# Fitting a nanobody to the strands and loops of mannose-6-phosphate isomerase

This site on bacterial mannose-6-phosphate isomerase posed an awkward chemical problem. Its loops are rich in alanine and proline, which offer only small nonpolar surfaces, while the neighboring strands mix acidic, basic and uncharged residues. A binder has to cover both without burying polar groups that lack a partner. All structures and binding outcomes here were predicted by computation, and none was measured.

Target sequence: MQRVVVANQARFAAEKMQKVPLFESGRFFCDLYCLAPGQSQRVHSHAESDKVYYVLSGRATIQVGGEVDEVDAGIAVLAPAGLAHGVDNRTAGPVTLLVFMAPRPEHG

Starting nanobody: QLQLVESGGGLVQAGGSLRLSCTASGSAYLMGWFRQGPGKEREFVAVIRLDRGETYYVDSVKGRFTISRDNAKNTLYLQMNSLKSEDTAVYYCAAKVEGFNDKPYWGKGTRVTVSS

Numbering runs sequentially along each chain and follows no antibody scheme. Each trial made substitutions in the current lead, initially the starting nanobody, and only favored sets were kept.

## The Arg90 loop and the Pro37–Gly38 turn

Trial 1 combined Y29W and E54I. Binder Tyr29 had rested on target Arg90, while Glu54 lay against target Ala92 and hydrogen-bonded to its backbone. Predicted affinity was far lower. No reliable binding mode emerged, so the added bulk and the removed hydrogen-bonding group were both only suspects.

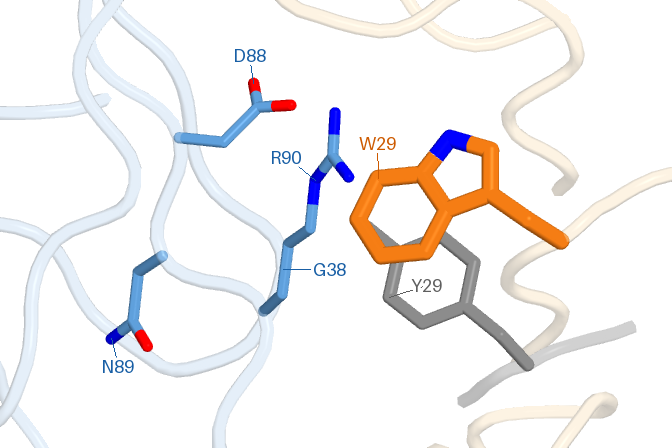
Y29W near target Asp88 and Arg90, with the old side chain gray, the new one orange and target residues blue. Only one of the repeated predictions is pictured each time, with dashes for its possible hydrogen bonds; the text counts only contacts that most of the models share.

Trial 2 made K96R and P104M. Binder Lys96 had touched target Gly38 and hydrogen-bonded to its backbone, whereas Pro104 had no consistent contact. The calculation favored the pair, which became part of the current lead. Arg96 kept both Gly38 interactions, and Met104 grazed target Pro37. Binder Phe44 gained target Ala36, Pro37 and Pro94, which perhaps outweighed losses such as the salt bridge from binder Arg42 to target Glu15.

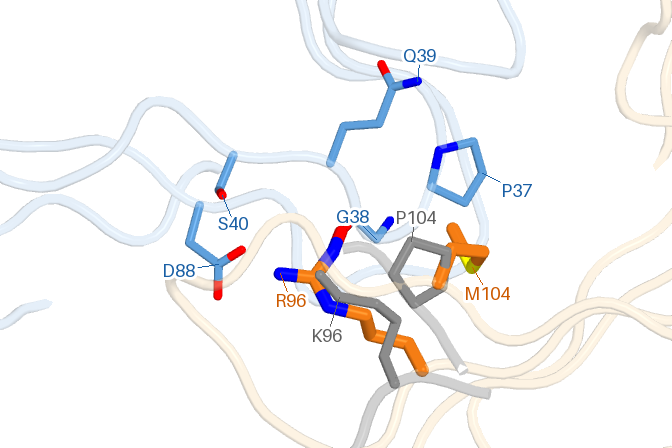
K96R and P104M beside target Pro37, Gly38 and Asp88.

Trial 3 introduced L30H and V47F. Both old side chains had contacted target Pro37, and Val47 also met Ala92. The changes were predicted to weaken binding greatly. His30 reached target Gly38 and hydrogen-bonded to the Thr91 backbone, while Phe47 kept valine's partners. These contacts did not explain so large a drop.

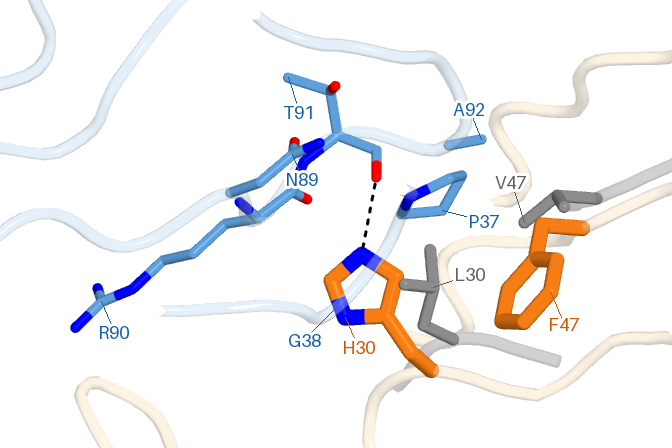
L30H and V47F near target Pro37, Gly38, Thr91 and Ala92.

Trial 4 paired R49Y with F100K. Binder Arg49 had hydrogen-bonded to the backbone of target Arg90, and Phe100 had covered a target patch of Val43, Thr61, Gln63 and Gly86 through Asp88. The variant was strongly disfavored by the calculation and could not be placed with confidence. Burying a charge where the ring had sat may have been costly, though tyrosine could also have contributed.

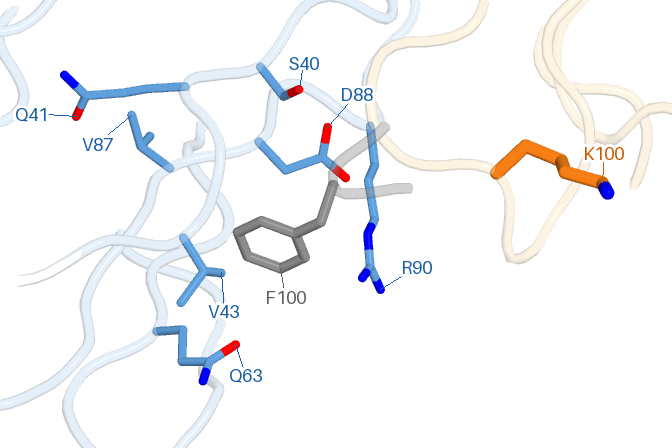
F100K laid onto the earlier pose, near target Val43, Gln63 and Val87.

Trial 5 tested Y29L and Y56L. Binder Tyr29 had leaned on target Arg90, and Tyr56 had spanned target Ala92, Gly93 and Pro94. Predicted affinity fell sharply. Leu29 still met Arg90, but Leu56 reached only Ala92, and binder Phe44 lost target Ala36 and Pro37. A flat ring probably covered this loop better than a branched chain.

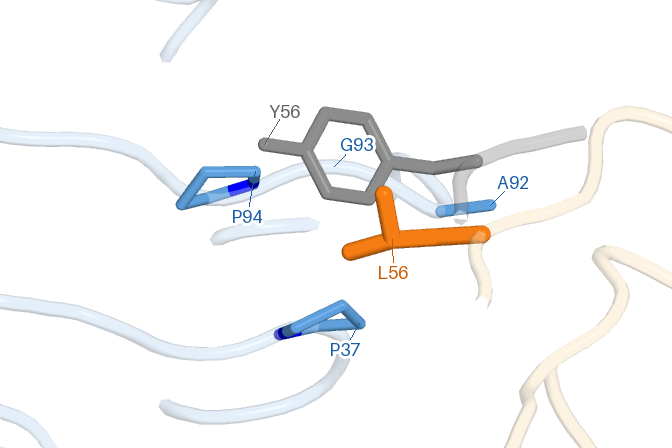
Y56L beside target Ala92, Gly93 and Pro94.

Trial 6 combined L30F, R52T, T55N and G99D. Leu30 had touched target Pro37, and Arg52 had sat near the like charge of target Arg59. Thr55 had grazed target Ala92, as Gly99 had Asp88 and Arg90. Binding was predicted to be much weaker. Phe30 met target Gly38, Arg90 and Thr91, Thr52 made no lasting contact, and Asn55 remained peripheral. Asp99 formed a salt bridge with Arg90 but approached the negative Asp88. That repulsion, or the loss of binder Phe44's packing, may have outweighed the gains.

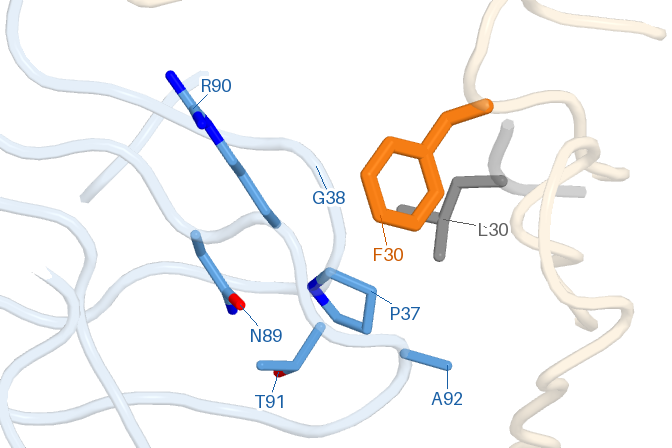
L30F near target Pro37, Gly38, Arg90 and Thr91.

## The strand surface around Asp88

Trial 7 made L30D, R96S, F100M and D102G. On the target, Leu30 had contacted Pro37, Arg96 Gly38 and Phe100 the patch around Val87, while Asp102 hydrogen-bonded to Ser40. The calculation strongly disfavored the set. It produced no dependable complex, plausibly because several supports were removed together.

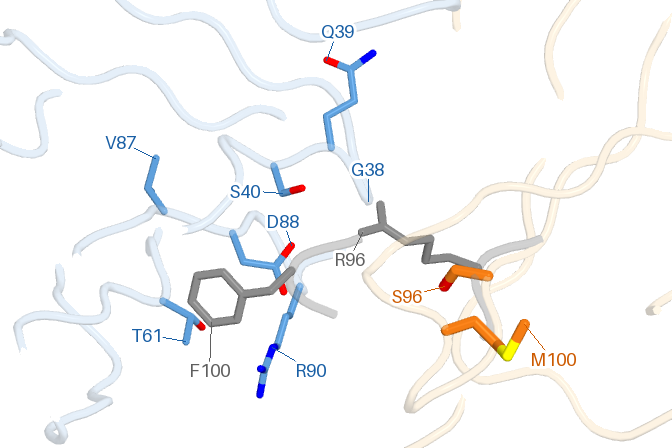
F100M and R96S laid onto the earlier pose, near target Gly38, Val87 and Asp88.

Trial 8 introduced T55I and F100I. Thr55 had only brushed target Ala92, whereas Phe100 had covered the strand patch and made a backbone hydrogen bond to target Asp88. Predicted affinity was higher, and both substitutions were carried forward. Ile55 still only brushed Ala92, and Ile100 had no persistent contact. Binder Phe44 gained target Phe12, and binder Glu98 formed a salt bridge with target Arg90, although binder Arg96 also neared that positive charge. The contacts did not clearly explain why leaving the patch was tolerated.

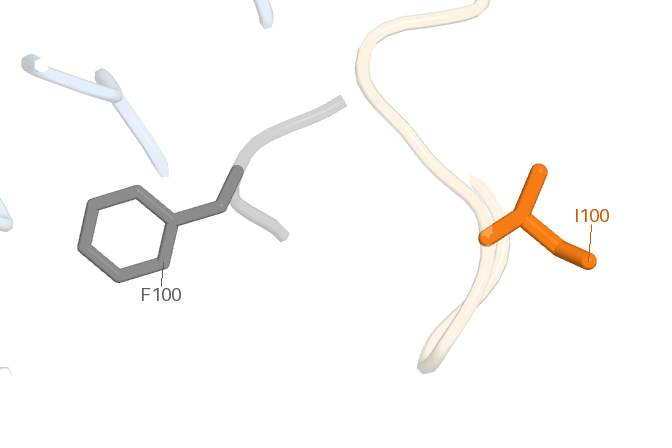
F100I with the old binder laid onto the new pose and no target residue close enough to draw.

Trial 9 brought together R49N, V97G, I100F and N101G. Arg49 had bonded to the backbone of target Arg90 while sitting near its charge, and the other three had no regular partners. The set was predicted to strengthen binding and became the current lead. Asn49 kept the hydrogen bond without the repulsion. Phe100 covered the strand patch again, including target Ile62 and Val68, and the Gly101 backbone bonded to target Asp88. Gly97 stayed out of contact. The glycines may have helped the loop seat its ring, but no substitution was tested alone.

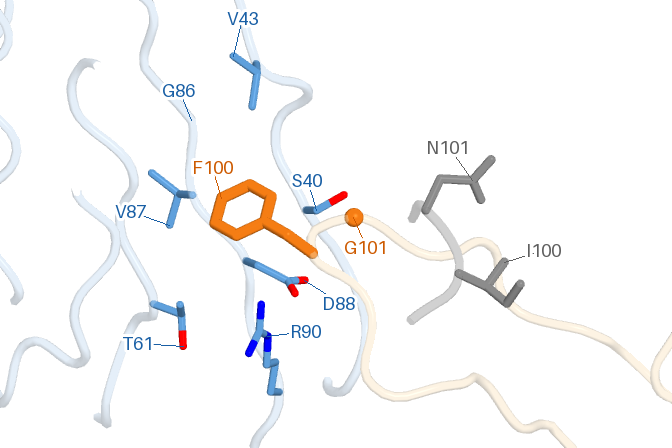
I100F and N101G near target Val43, Thr61, Val87 and Asp88, with the old binder laid onto the new pose.

Trial 10 tried N49W and G99E. Asn49 had held the backbone of target Arg90, and Gly99 had skimmed target Asp88 and Arg90. Predicted affinity dropped steeply, and the model settled on no convincing arrangement. Tryptophan may have been too large, and glutamate may have been repelled by Asp88.

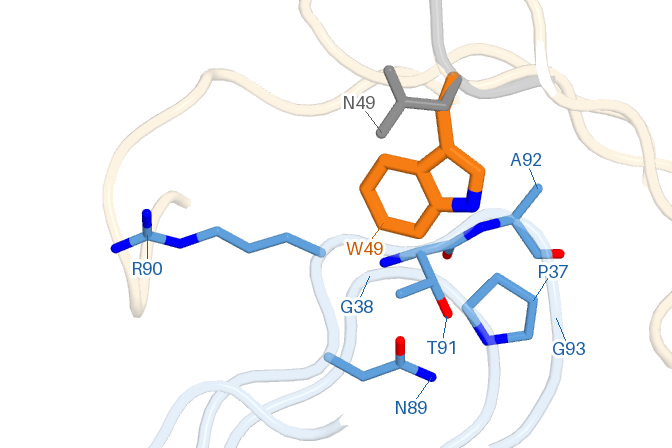
N49W laid onto the earlier pose, near target Arg90, Thr91 and Ala92.

Trial 11 made Y29E, R52E, G101H and D102N. Tyr29 had rested on target Arg90, and Arg52 had paired with target Glu70 near Arg59. Gly101 had bonded to target Asp88, while Asp102 grazed Gly38. Predicted affinity was lower. Glu29 gained a salt bridge to Arg90, and Glu52 gained one to Arg59 but faced the like charge of Glu70. His101 kept the backbone bond and added a hydrogen bond to target Ser40, while Asn102 stayed marginal. Binder Phe100 lost target Val43 and Gly86, suggesting that the new polar contacts did not repay poorer ring packing.

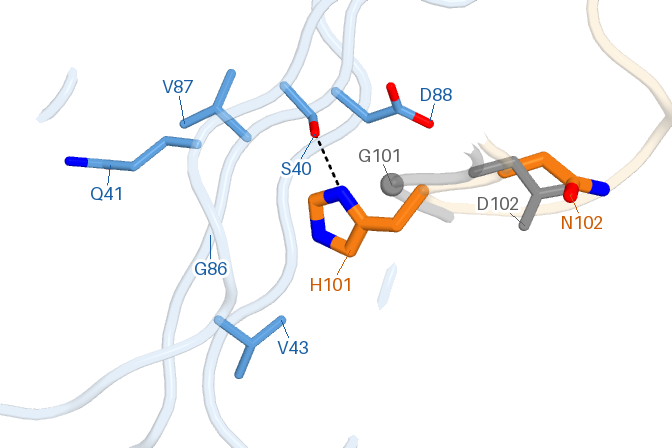
G101H and D102N near target Ser40, Val43, Gly86 and Asp88.

Trial 12 combined N49F, Y56W, R96L and F100W. Asn49 had bonded to target Arg90, Tyr56 had covered target Ala92 through Pro94, and Phe100 had occupied the strand patch. Arg96 had both held target Gly38 and formed a salt bridge with Asp88. The calculation heavily disfavored the variant, leaving its position uncertain. Larger rings and missing polar partners were both plausible causes.

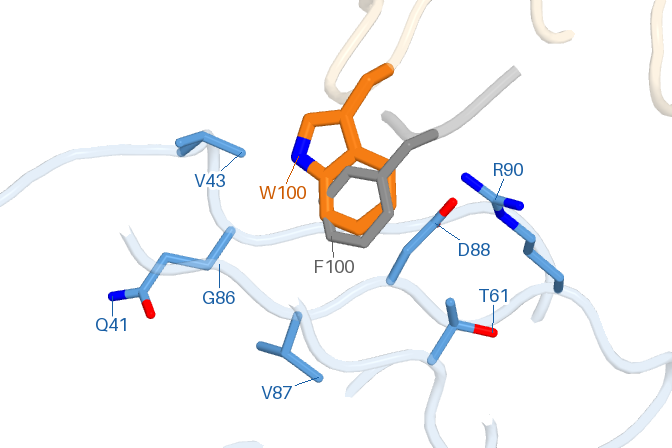
F100W near target Val43, Thr61, Val87 and Asp88.

## The stretch from Arg90 to Pro94

Trial 13 paired Y29W with Y56F, replacing the tyrosines that lay on target Arg90 and on Ala92 through Pro94, respectively. This was predicted to weaken binding severely. No trustworthy pose was found, as in trial 1, which also contained Y29W. That cast suspicion on tryptophan without ruling out a role for the Tyr56 hydroxyl.

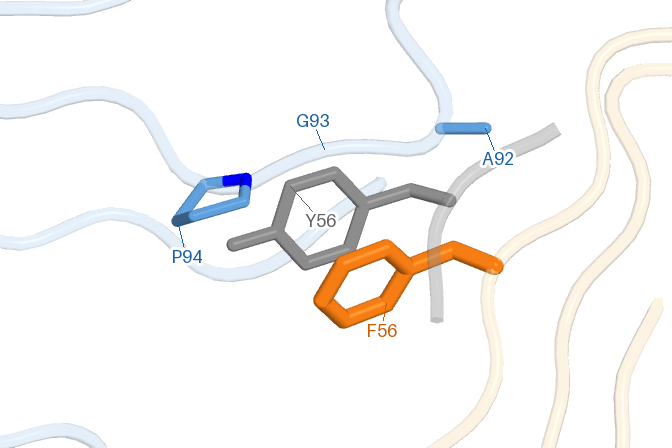
Y56F beside target Ala92, Gly93 and Pro94.

Trial 14 changed the same tyrosines, with the same target partners, through Y29R and Y56L. Predicted affinity was much lower. Arg29 still touched target Arg90 but brought like charges together. Leu56 missed target Pro94, and binder Phe44 lost target Phe12, Ala36 and Pro37. The resemblance to trial 5 suggested that Tyr56 also supported neighboring packing.

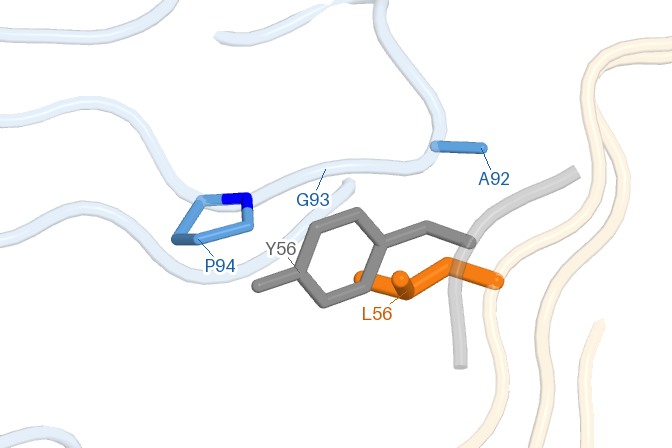
Y56L next to target Ala92, Gly93 and Pro94.

Trial 15 introduced L30M, N49D, D51S and R52L. On the target, Leu30 had by now been contacting Arg90 and Thr91, Asn49 the Arg90 backbone, and Arg52 Glu70. Asp51 had no stable partner. The set was strongly disfavored by the calculation. Met30 added target Pro37 and Gly38, and Ser51 stayed clear, but Asp49 lost the hydrogen bond and Leu52 the salt bridge. Unlike asparagine or arginine, a charged aspartate side chain cannot donate to a backbone carbonyl, which may explain part of the loss.

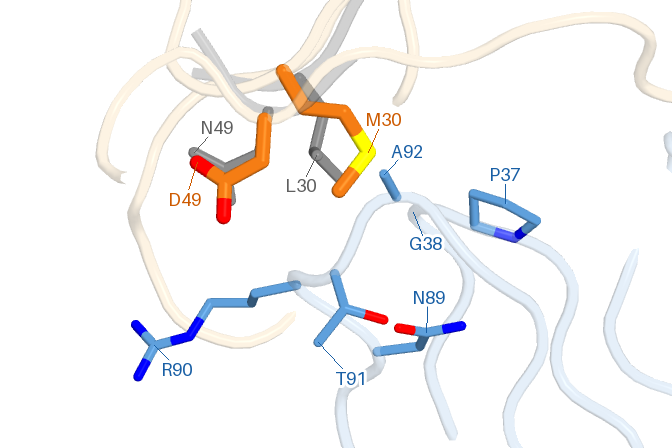
L30M and N49D near target Pro37, Gly38, Arg90 and Thr91.

## Between Gly38 and Asp88

Trial 16 made R96K and M104P, restoring the starting residues. Arg96 had linked target Gly38 and Asp88, and Met104 had rested on Gly38. Predicted affinity fell a long way. Lys96 kept the hydrogen bond and salt bridge, but Pro104 only skimmed Gly38, and binder Phe44 lost target Phe12 and Pro94. As in trial 2, the pair seemed to act partly through Phe44.

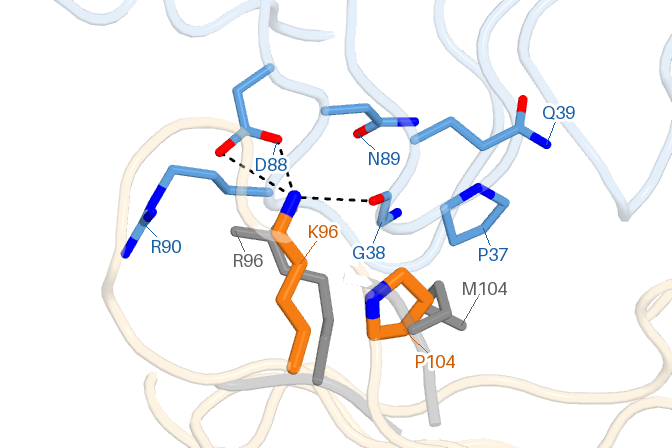
R96K and M104P near target Pro37, Gly38 and Asp88.

Trial 17 combined G53S, R96K, G97I and G99A. Gly53 and Gly97 had lacked steady contacts, Arg96 had held target Gly38 and Asp88, and Gly99 had brushed target Asp88 and Arg90. Binding was predicted to be far weaker. Ser53 and Ile97 found no partners, Lys96 kept only its Gly38 hydrogen bond, and Ala99 pressed on Arg90. Binder Asn49 lost its bond to that residue, possibly because replacing the glycines reshaped the loops.

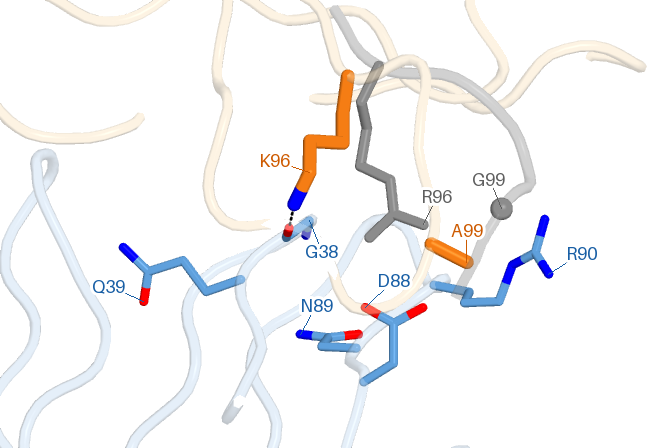
R96K and G99A near target Gly38, Asp88 and Arg90.

Trial 18 tested R96K and M104S. Both old residues had lain against target Gly38, with Arg96 also pairing with Asp88. The calculation disfavored the change by a wide margin. Lys96 preserved those interactions, but Ser104 scarcely reached Gly38. Binder Leu30 lost target Arg90 and Thr91, and binder Phe44 lost target Phe12. Keeping the charge at position 96 was apparently not enough when both side chains shrank.

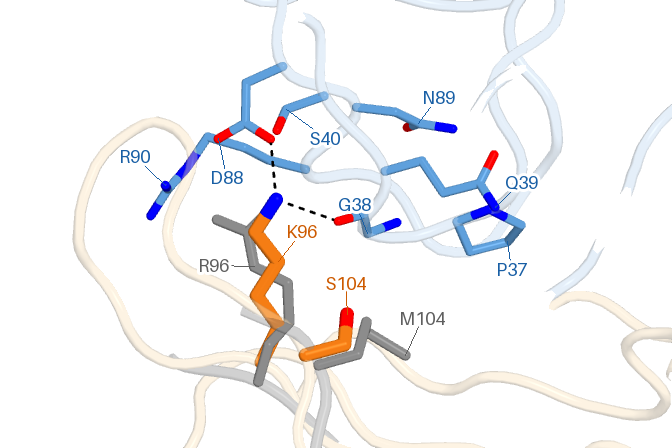
R96K and M104S near target Pro37, Gly38, Asp88 and Arg90.

## The interface as a whole

The best design came from trial 9, with predicted affinity far above that of the start. It carried R49N, T55I, K96R, V97G, N101G and P104M.

Final nanobody: QLQLVESGGGLVQAGGSLRLSCTASGSAYLMGWFRQGPGKEREFVAVINLDRGEIYYVDSVKGRFTISRDNAKNTLYLQMNSLKSEDTAVYYCAARGEGFGDKMYWGKGTRVTVSS

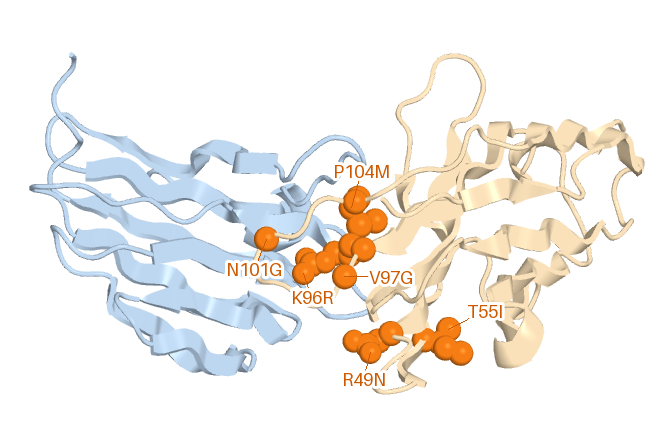
The final complex, with the target pale blue, the binder pale orange and side chains that differ from the start as orange spheres.

The predictions favored aromatic rings spread across the site: binder Tyr29 on target Arg90, Phe44 on target Phe12, Ala36, Pro37 and Pro94, and Tyr56 along target Ala92 through Pro94. Binder Phe100 covered the strand patch, although one favored variant managed with isoleucine there. Modest aliphatic side chains, Leu30 and Val47, completed the binder's loop packing.

For polar contacts, they favored a small neutral donor at binder position 49 for the target Arg90 backbone, and arginine at 96 between target Gly38 and Asp88, accompanied by methionine at 104. Glycines at 97, 99 and 101 appeared to suit the loop carrying Phe100.

Because substitutions always came in groups, these preferences remain inferences. The calculations disfavored sets with tryptophan at binder position 29, aromatics at 49, leucine at 56, acids at 99 or a return to lysine at 96. They generally favored preserving ring packing and hydrogen bonds to the target backbone over adding a salt bridge next to a like charge.